# Side-chain changes in a minibinder against ribonuclease VapC

The target was ribonuclease VapC from a Thermoprotei archaeon.

Target sequence: MLEGVKKIVVDASVVVKWFVPERYYENAVALRDAYLNNEVELIAPELVLYEVANALRFHKIYKLTVDDIVSAIRDVINLGITRKVTVENWLYAVKLSFSNKISIYDAVYGAMALVTNSILVTSDKELYTRIKDVVNVIMLNELSPP

Starting minibinder: MRESSKEEVVLKINLRWLLIHLRNGLASPKERYYIRKKLGKYKGKVRRDGALATSEVEELIAAVERELDRE

Folding the sequences together gives this model.
């Protein structure tokens, strides 16, 4: 049965929790570990690197060094989850941004989930609320850690 | 030039998570105890799999230990 392996898109709100002790970091770690155990496929647009770097740079609680941030970005790249965003993905992103009134930056994650027939996992409640009628999206806090 | 295995990448992420938590001074005594337990598990993992004993991993372990010793 090929339908047993879920394909999951994550956004920066999830990936950031691998590096800082934010609420629900256990759920984000469990998802990363499921990917490493080949229980799910895990992907993200390359945009995630910029958003993670920015979120870590301006984190309101934890002060990170240059080395912390650069190492985090290197490690996300080396996990092998980042994907280029094709012109087709961009078409869906722009359409989603217009129809659901979200930024292009947010729309790219939903568009990747649509194009790849994947589930988007996010910790961003506003994004979830805005796209749940069109995108198969789940809040991170609704996943059970092992 | 050899890239890190995904297992080594995850270990580095986990060790840096501990370091960031400790270095900002926000870890409670109970959280510091939990961090010591986690570090012990990671050190055990490195001991069992020498491929994980890279210079970067050992530097991160040492950095976490230094922060734990600063109480």
């Amino acid at each position: 049965m090929l339908e047993g392996v879920k394909k999951i898109v994550v956004d920066a709100s999830v990936v950031v929790k691998w590096f800082v002790p934010e609420r629900y970091y256990e759920n984000a770690v469990a998802l990363r570990d499921a990917y490493l155990n080949n229980e799910v496929e895990l992907i993200a647009p390359e945009l995630v690197l910029y958003e993670v770097a920015n979120a870590l740079r301006f984190h309101k609680i934890y002060k990170l060094t240059v080395d912390d941030i650069v190492s985090a970005i290197r490690d996300v790249i080396n996990l092998g989850i980042t994907r280029k965003v094709t012109v087709e993905n961009w078409l869906y992103a722009v359409k989603l941004s217009f129809s659901n009134k979200i930024s292009i930056y947010d729309a790219v994650y939903g568009a990747m989930a649509l194009v790849t027939n994947s589930i988007l996992v996010t910790s961003d409640k506003e994004l979830y609320t805005r796209i749940k009628d069109v995108v198969n999206v789940i809040m991170l806090n609704e996943l059970s850690p092992p | 030039m050899r890239e890190s295995s995904k297992e080594e990448v995850v270990l580095k992420i986990n060790l840096r998570w501990l370091l960031i938590h400790l270095r900002n001074g926000l870890a409670s005594p109970k959280e510091r105890y939990y961090i010591r337990k986690k570090l012990g598990k990671y050190k055990g993992k490195v001991r069992r799999d020498g491929a994980l004993a890279t210079s970067e991993v050992e530097e991160l372990i040492a950095a976490v230990e230094r922060e734990l010793d600063r109480e």

All structures and binding outcomes described here were predicted computationally, and none was measured in the laboratory.

## 1. Binder positions 16, 23 and 24

The mutant bearing Arg16 to Lys, Arg23 to Asp and Asn24 to Gln was predicted to engage the target far less tightly than the running best, the starting design. Both arginines had formed salt bridges with target Asp68. Lys16 paired with target Asp75 instead, Asp23 found no stable partner, and Gln24 kept only the hydrogen bond to the backbone of target Lys63. Abandoning Asp68 probably contributed.

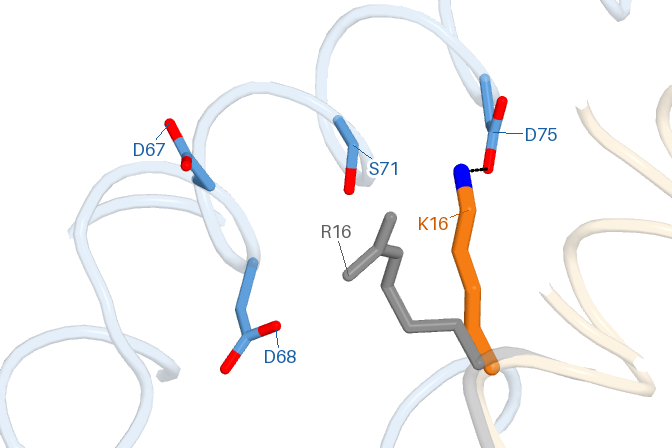
Arg16 to Lys near target Asp68, Ser71 and Asp75, with the old side chain gray, the new one orange and target residues blue. In every panel, a dashed line is a polar contact in that particular model; only those that persist from model to model count as bonds in the text.

## 2. Binder positions 12, 13 and 24

With Lys12 to Gln, Ile13 to Trp and Asn24 to Val installed, the mutant proved a far inferior binder in the prediction. It could not be placed reliably on the target. Ile13 had nestled among target Trp18, Phe19, Asp75 and Leu79, where tryptophan may have been too bulky.

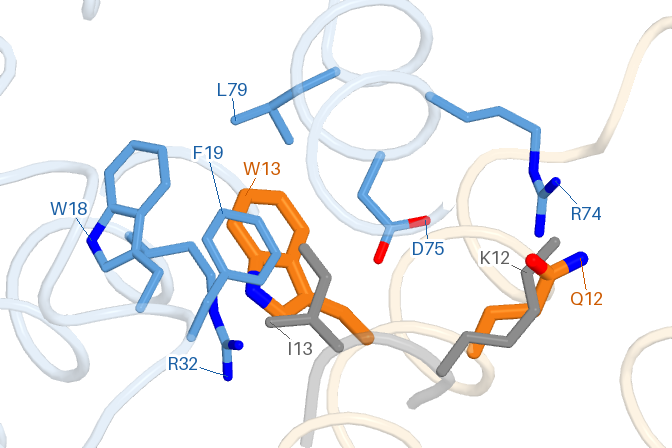
Ile13 to Trp and Lys12 to Gln, with target Trp18, Phe19, Arg74 and Leu79.

## 3. Binder positions 20, 26 and 56

Ile20 to Leu, Leu26 to Phe and Glu56 to Pro amounted to a large downgrade in predicted binding. Leu20 exchanged target Asp68 for Val20, and Phe26 reached target Ile61 as well as Tyr62. Pro56 lost the salt bridge to target Arg74 and may have distorted the third helix, while binder Arg16 lost its bridge to target Asp68.

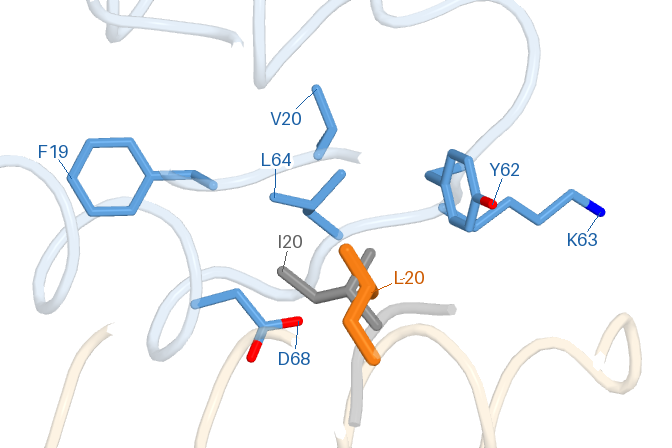
Ile20 to Leu among target Val20, Tyr62, Leu64 and Asp68.

## 4. Binder positions 9, 21 and 24

With Val9 to Ile, His21 to Arg and Asn24 to Gly, modelled binding came out weaker than for the running best. Ile9 additionally touched target Asn78, and Arg21 hydrogen-bonded to target Tyr62 instead of resting against it. Gly24 lost the bond to target Lys63 and only grazed Tyr62, from which binder Leu26 also withdrew. A looser hold on this target loop was a plausible cause.

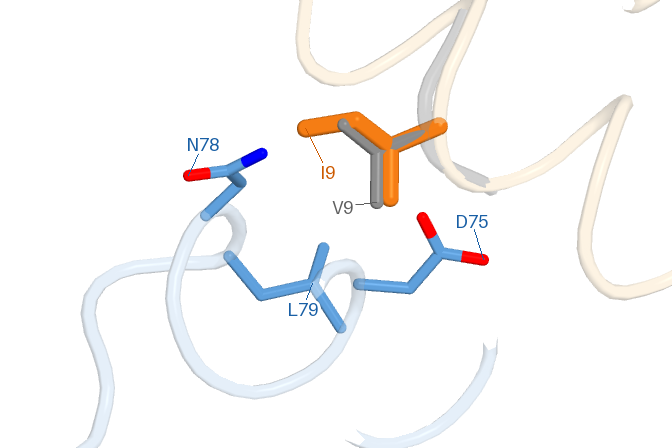
Val9 to Ile beside target Asp75, Asn78 and Leu79.

## 5. Binder positions 12, 24 and 56

With Lys12 to Gln, Asn24 to Arg and Glu56 to Asp, the mutant was expected to bind much less tightly. Gln12 replaced a like-charge encounter with target Arg74 by a hydrogen bond. However, the shorter Asp56 lost the salt bridge to that arginine, and Arg24 lay against target Tyr62 and Lys63 without the backbone hydrogen bond. These losses apparently outweighed the gain.

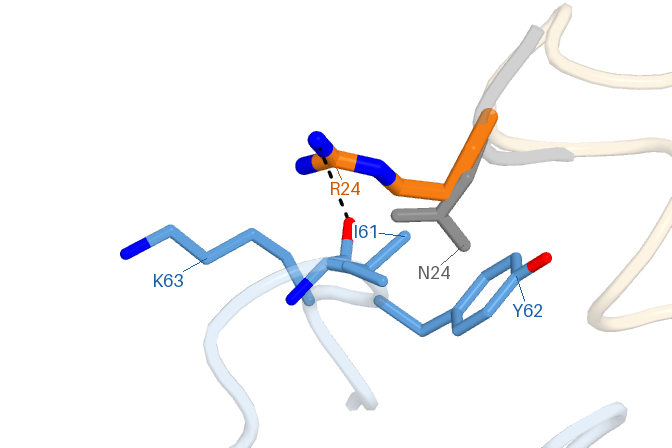
Asn24 to Arg beside target Ile61, Tyr62 and Lys63.

## 6. Binder positions 6, 14 and 16

Predicted binding by the mutant combining Lys6 to Leu, Asn14 to Arg and Arg16 to Tyr trailed far behind that of the running best. No dependable pose emerged. Asn14 had hydrogen-bonded to target Arg32, so an arginine there may have been repelled.

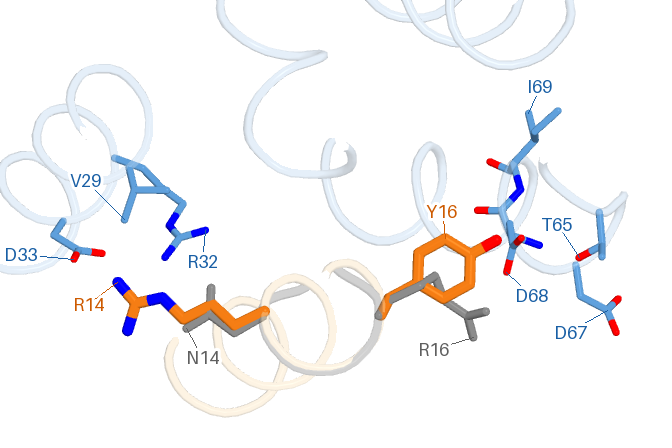
Arg16 to Tyr and Asn14 to Arg, laid onto the earlier design's pose, with target Arg32, Asp33 and Asp68.

## 7. Binder positions 6, 16 and 17

The mutant bearing Lys6 to Leu, Arg16 to Phe and Trp17 to His was predicted to engage the target more tightly than the running best, and replaced it. Leu6 traded a hydrogen bond to target Tyr35 for nonpolar contact with Tyr35, Leu36 and Leu79. Phe16 gave up polar bonds to target Asp68 and Ser71 and settled against Phe19, Leu64 and Asp68. His17 stayed in the site lined by target Phe19, Val20, Pro21 and Tyr25, hydrogen-bonding to the backbone of target Lys17 and Trp18 rather than Val20. Binder Lys12 also gained a salt bridge to target Asp75. Better burial of hydrophobic surface was a likely explanation, although no change was isolated.

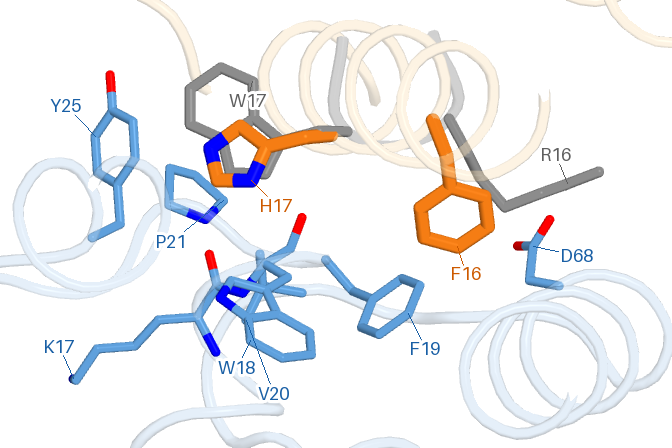
Trp17 to His and Arg16 to Phe, with target Lys17 to Pro21, Tyr25 and Asp68.

## 8. Binder positions 9, 17 and 21

With Val9 to Thr, His17 to Phe and His21 to Trp installed, the mutant proved a superior binder in the prediction and became the running best. Thr9 retained the contacts with target Asp75, Asn78 and Leu79, a partly polar patch suited to a hydroxyl group. Phe17 occupied the same site without histidine's hydrogen bonds, and Trp21 extended beyond target Pro21 to Tyr25. The paired rings probably covered this nonpolar surface more fully.

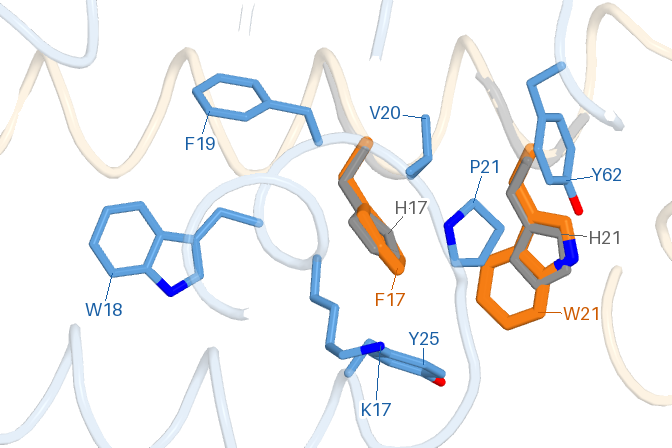
His17 to Phe and His21 to Trp against target Phe19, Val20, Pro21 and Tyr25.

## 9. Binder positions 3, 12 and 71

Glu3 to Lys, Lys12 to Arg and Glu71 to Gln were together neutral for predicted binding and were not retained. Arg12 preserved the salt bridge to target Asp75 but approached the like-charged Arg74. Near the binder's ends, Lys3 merely brushed the target and Gln71 made no lasting contact.

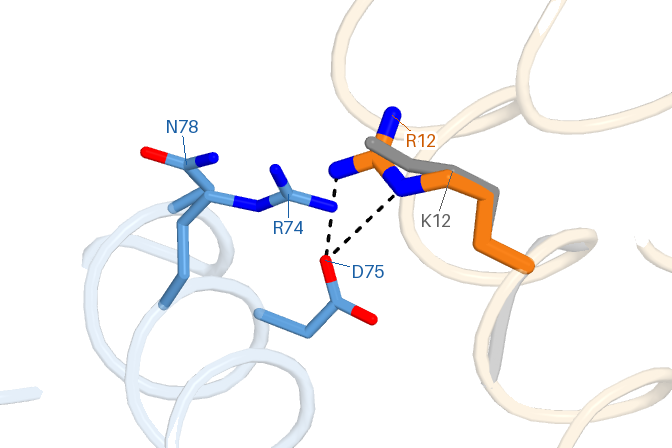
Lys12 to Arg beside target Arg74, Asp75 and Asn78.

## 10. Binder positions 3, 14 and 26

With Glu3 to Lys, Asn14 to Asp and Leu26 to Lys, computed binding came out about equal to that of the running best, which was kept. Asp14 turned the hydrogen bond with target Arg32 into a salt bridge, Lys3 bonded to the backbone of target Leu36, and Lys26 lay along target Ile61 and Tyr62. The contacts did not explain why these additions brought no advantage.

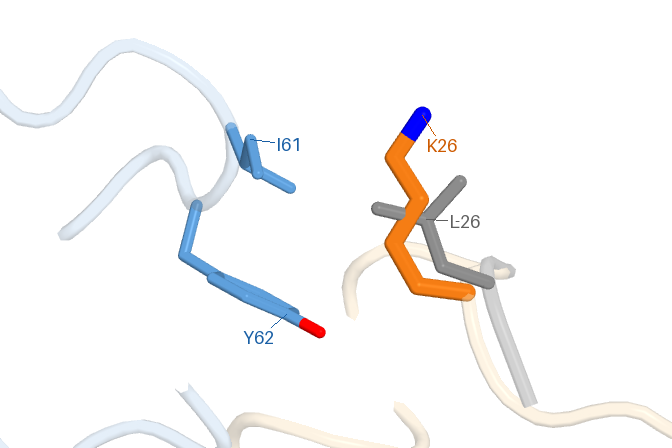
Leu26 to Lys beside target Ile61 and Tyr62.

## 11. Binder positions 6, 9 and 14

With Leu6 to Phe, Thr9 to Val and Asn14 to Gln, the mutant was expected to bind far less tightly. Phe6 lost target Tyr35, Gln14 no longer hydrogen-bonded to target Arg32, and binder Val10 also left that arginine. Val9 kept threonine's contacts and had served in earlier running bests, making the other changes likelier causes.

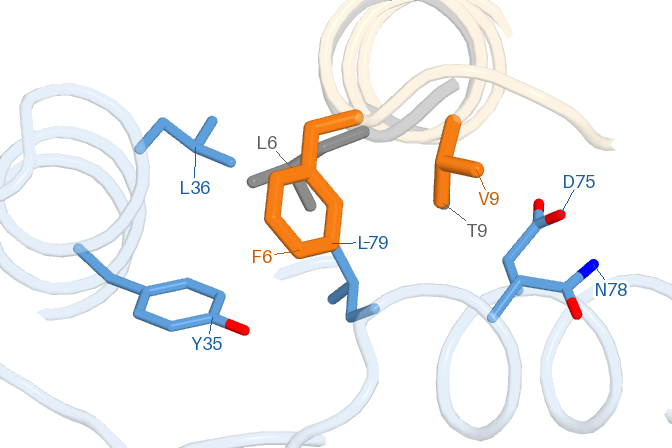
Thr9 to Val and Leu6 to Phe, with target Tyr35, Leu36, Asp75 and Leu79.

## 12. Binder positions 20, 23 and 56

Predicted binding by the mutant combining Ile20 to Tyr, Arg23 to Tyr and Glu56 to Asp fell well short of that of the running best. Its position on the target was uncertain. The replaced Arg23 and Glu56 had formed salt bridges to target Asp68 and Arg74, and Tyr20 may have crowded target Tyr62 and Leu64.

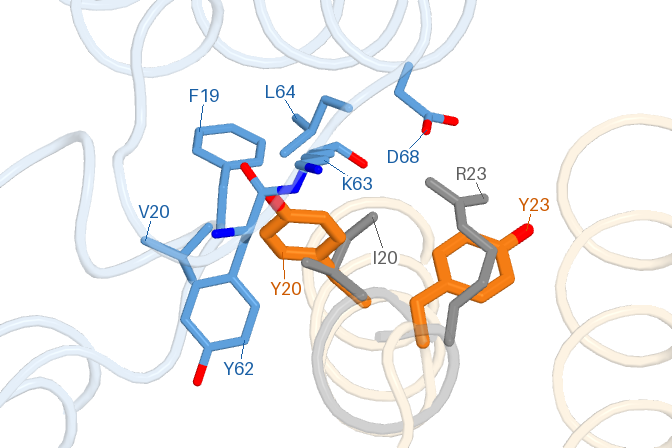
Ile20 to Tyr and Arg23 to Tyr, with target Tyr62, Leu64 and Asp68.

## 13. Binder positions 10, 13 and 17

The mutant bearing Val10 to Tyr, Ile13 to Val and Phe17 to Tyr was predicted to engage the target much less tightly than the running best. Tyr10 added a hydrogen bond to target Asp33, but the smaller Val13 no longer reached target Leu79. Tyr17 kept phenylalanine's neighbors, while binder Trp21 lost target Tyr25. Poorer hydrophobic packing may have been responsible.

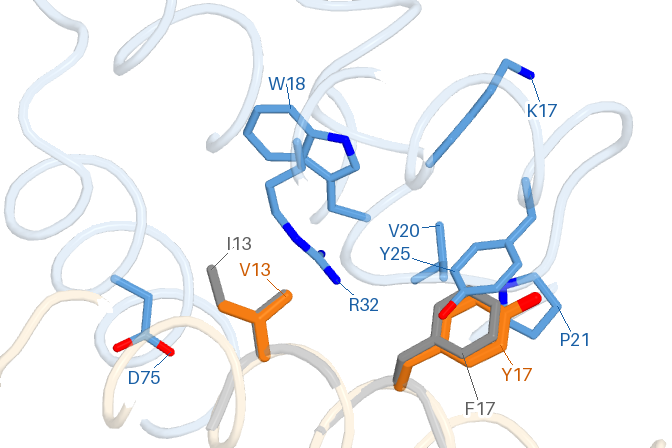
Phe17 to Tyr and Ile13 to Val, with target Trp18, Pro21, Tyr25 and Asp75.

## 14. Binder positions 13, 16 and 56

With Ile13 to Leu, Phe16 to Leu and Glu56 to Gln installed, the mutant proved an inferior binder in the prediction. Leu13 lost target Trp18, and Leu16 exchanged target Leu64 for Ser71 and Ala72. The uncharged Gln56 let go of target Arg74, and binder Lys12 lost its bridge to target Asp75. Both shape and charge pairing seemed to suffer.

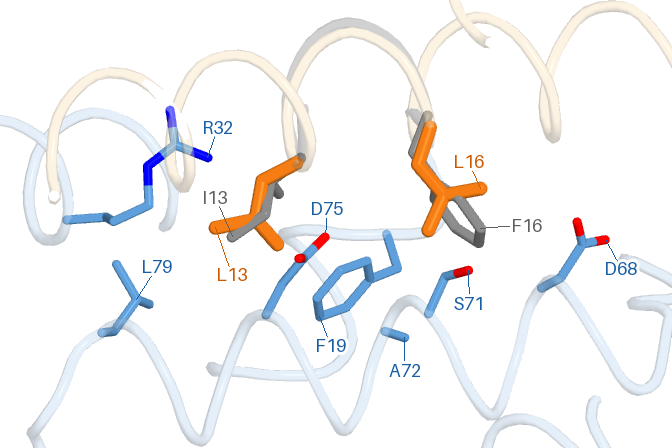
Ile13 to Leu and Phe16 to Leu, with target Phe19, Ser71, Ala72 and Leu79.

## 15. Binder positions 10, 13 and 14

Val10 to Gln, Ile13 to Met and Asn14 to Phe amounted to a severe downgrade in modelled binding. Gln10 moved from target Arg32 to Asp33, Met13 exchanged target Trp18 for Arg32, and Phe14 could not replace asparagine's hydrogen bond. Binder Leu6 also lost target Tyr35 and Leu79, suggesting that the beginning of the first helix had loosened.

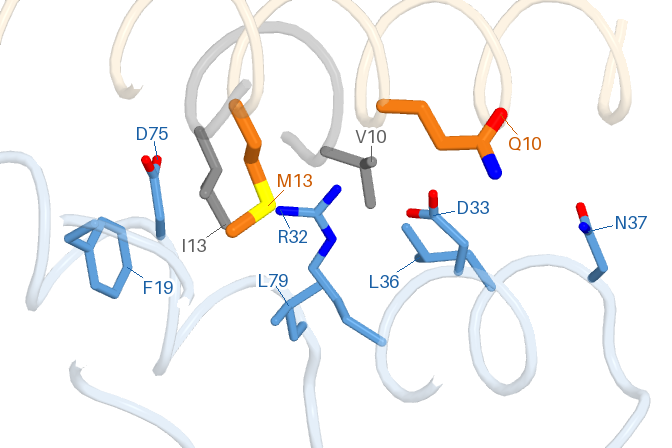
Ile13 to Met and Val10 to Gln, with target Phe19, Arg32, Asp33 and Leu36.

## 16. Binder positions 1, 20 and 23

With Met1 to Gln, Ile20 to Lys and Arg23 to Tyr, predicted binding came out far weaker than for the running best. Position 1 remained uninvolved. Lys20 took over the salt bridge to target Asp68 from position 23, where tyrosine only skimmed target Lys63. That bridge apparently did not compensate for losing isoleucine's contact with target Tyr62 and Leu64.

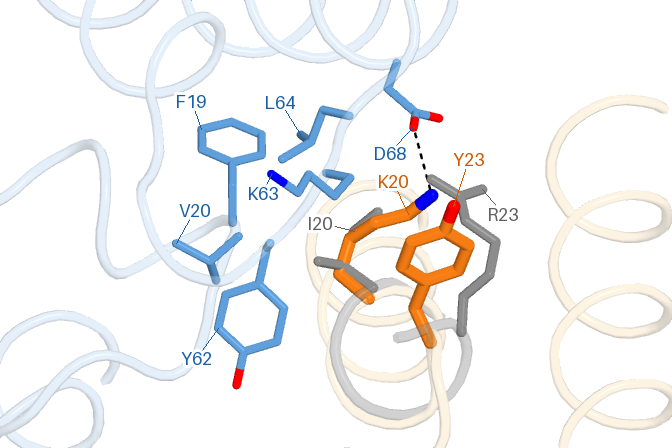
Ile20 to Lys and Arg23 to Tyr, with target Tyr62, Lys63, Leu64 and Asp68.

## 17. Binder positions 7, 13 and 17

With Glu7 to Arg, Ile13 to Tyr and Phe17 to Tyr, the mutant was expected to bind much less tightly. No trustworthy complex was obtained. Glu7 had been peripheral, and Tyr17 had allowed a pose in mutant 13, so suspicion fell on another large ring at position 13.

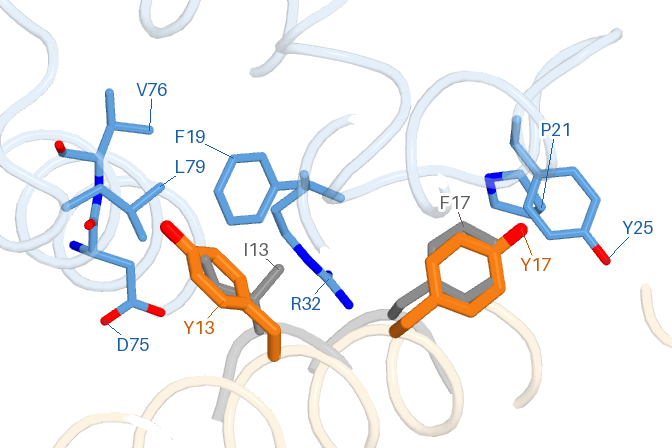
Phe17 to Tyr and Ile13 to Tyr, with target Phe19, Pro21, Tyr25 and Leu79.

## What the predictions favored

The best design was mutant 8, which differed from the start by Leu6, Thr9, Phe16, Phe17 and Trp21. It had a confidently modelled interface and better predicted binding than the starting design.

Final sequence: MRESSLEETVLKINLFFLLIWLRNGLASPKERYYIRKKLGKYKGKVRRDGALATSEVEELIAAVERELDRE

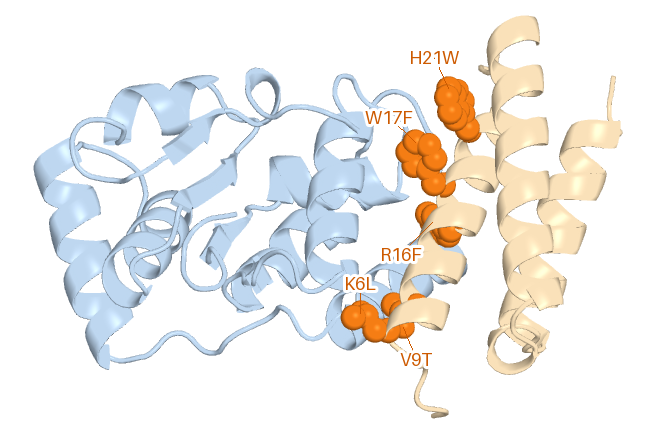
The final complex, with the target pale blue, the binder pale orange and side chains differing from the start as orange spheres.

The predictions favored a largely hydrophobic face on the binder's first helix. Compact side chains (Leu6, Thr9, Val10, Ile13 and Ile20) fitted against target Leu36, Leu79, Trp18, Tyr62 and Leu64, while aromatic rings (Phe16, Phe17 and Trp21) covered the surface around target Phe19, Pro21 and Tyr25. Polar partners bordered this face: binder Lys12 for target Asp75, Arg23 for Asp68, Glu56 for Arg74, Asn14 for Arg32 and Asn24 for the Lys63 backbone. Arg12, Asp14, Lys26 and changes near the termini appeared tolerated.

Every mutant that replaced binder Ile13, Ile20, Arg23, Asn24 or Glu56 was predicted to bind more weakly, as were those with larger residues at 10 or 14 or tyrosine at 17. Because changes always came in groups, these were cautions rather than isolated effects. Overall, the predictions favored close nonpolar fit with the bordering polar contacts intact, and disfavored trading that fit for an extra hydrogen bond or salt bridge.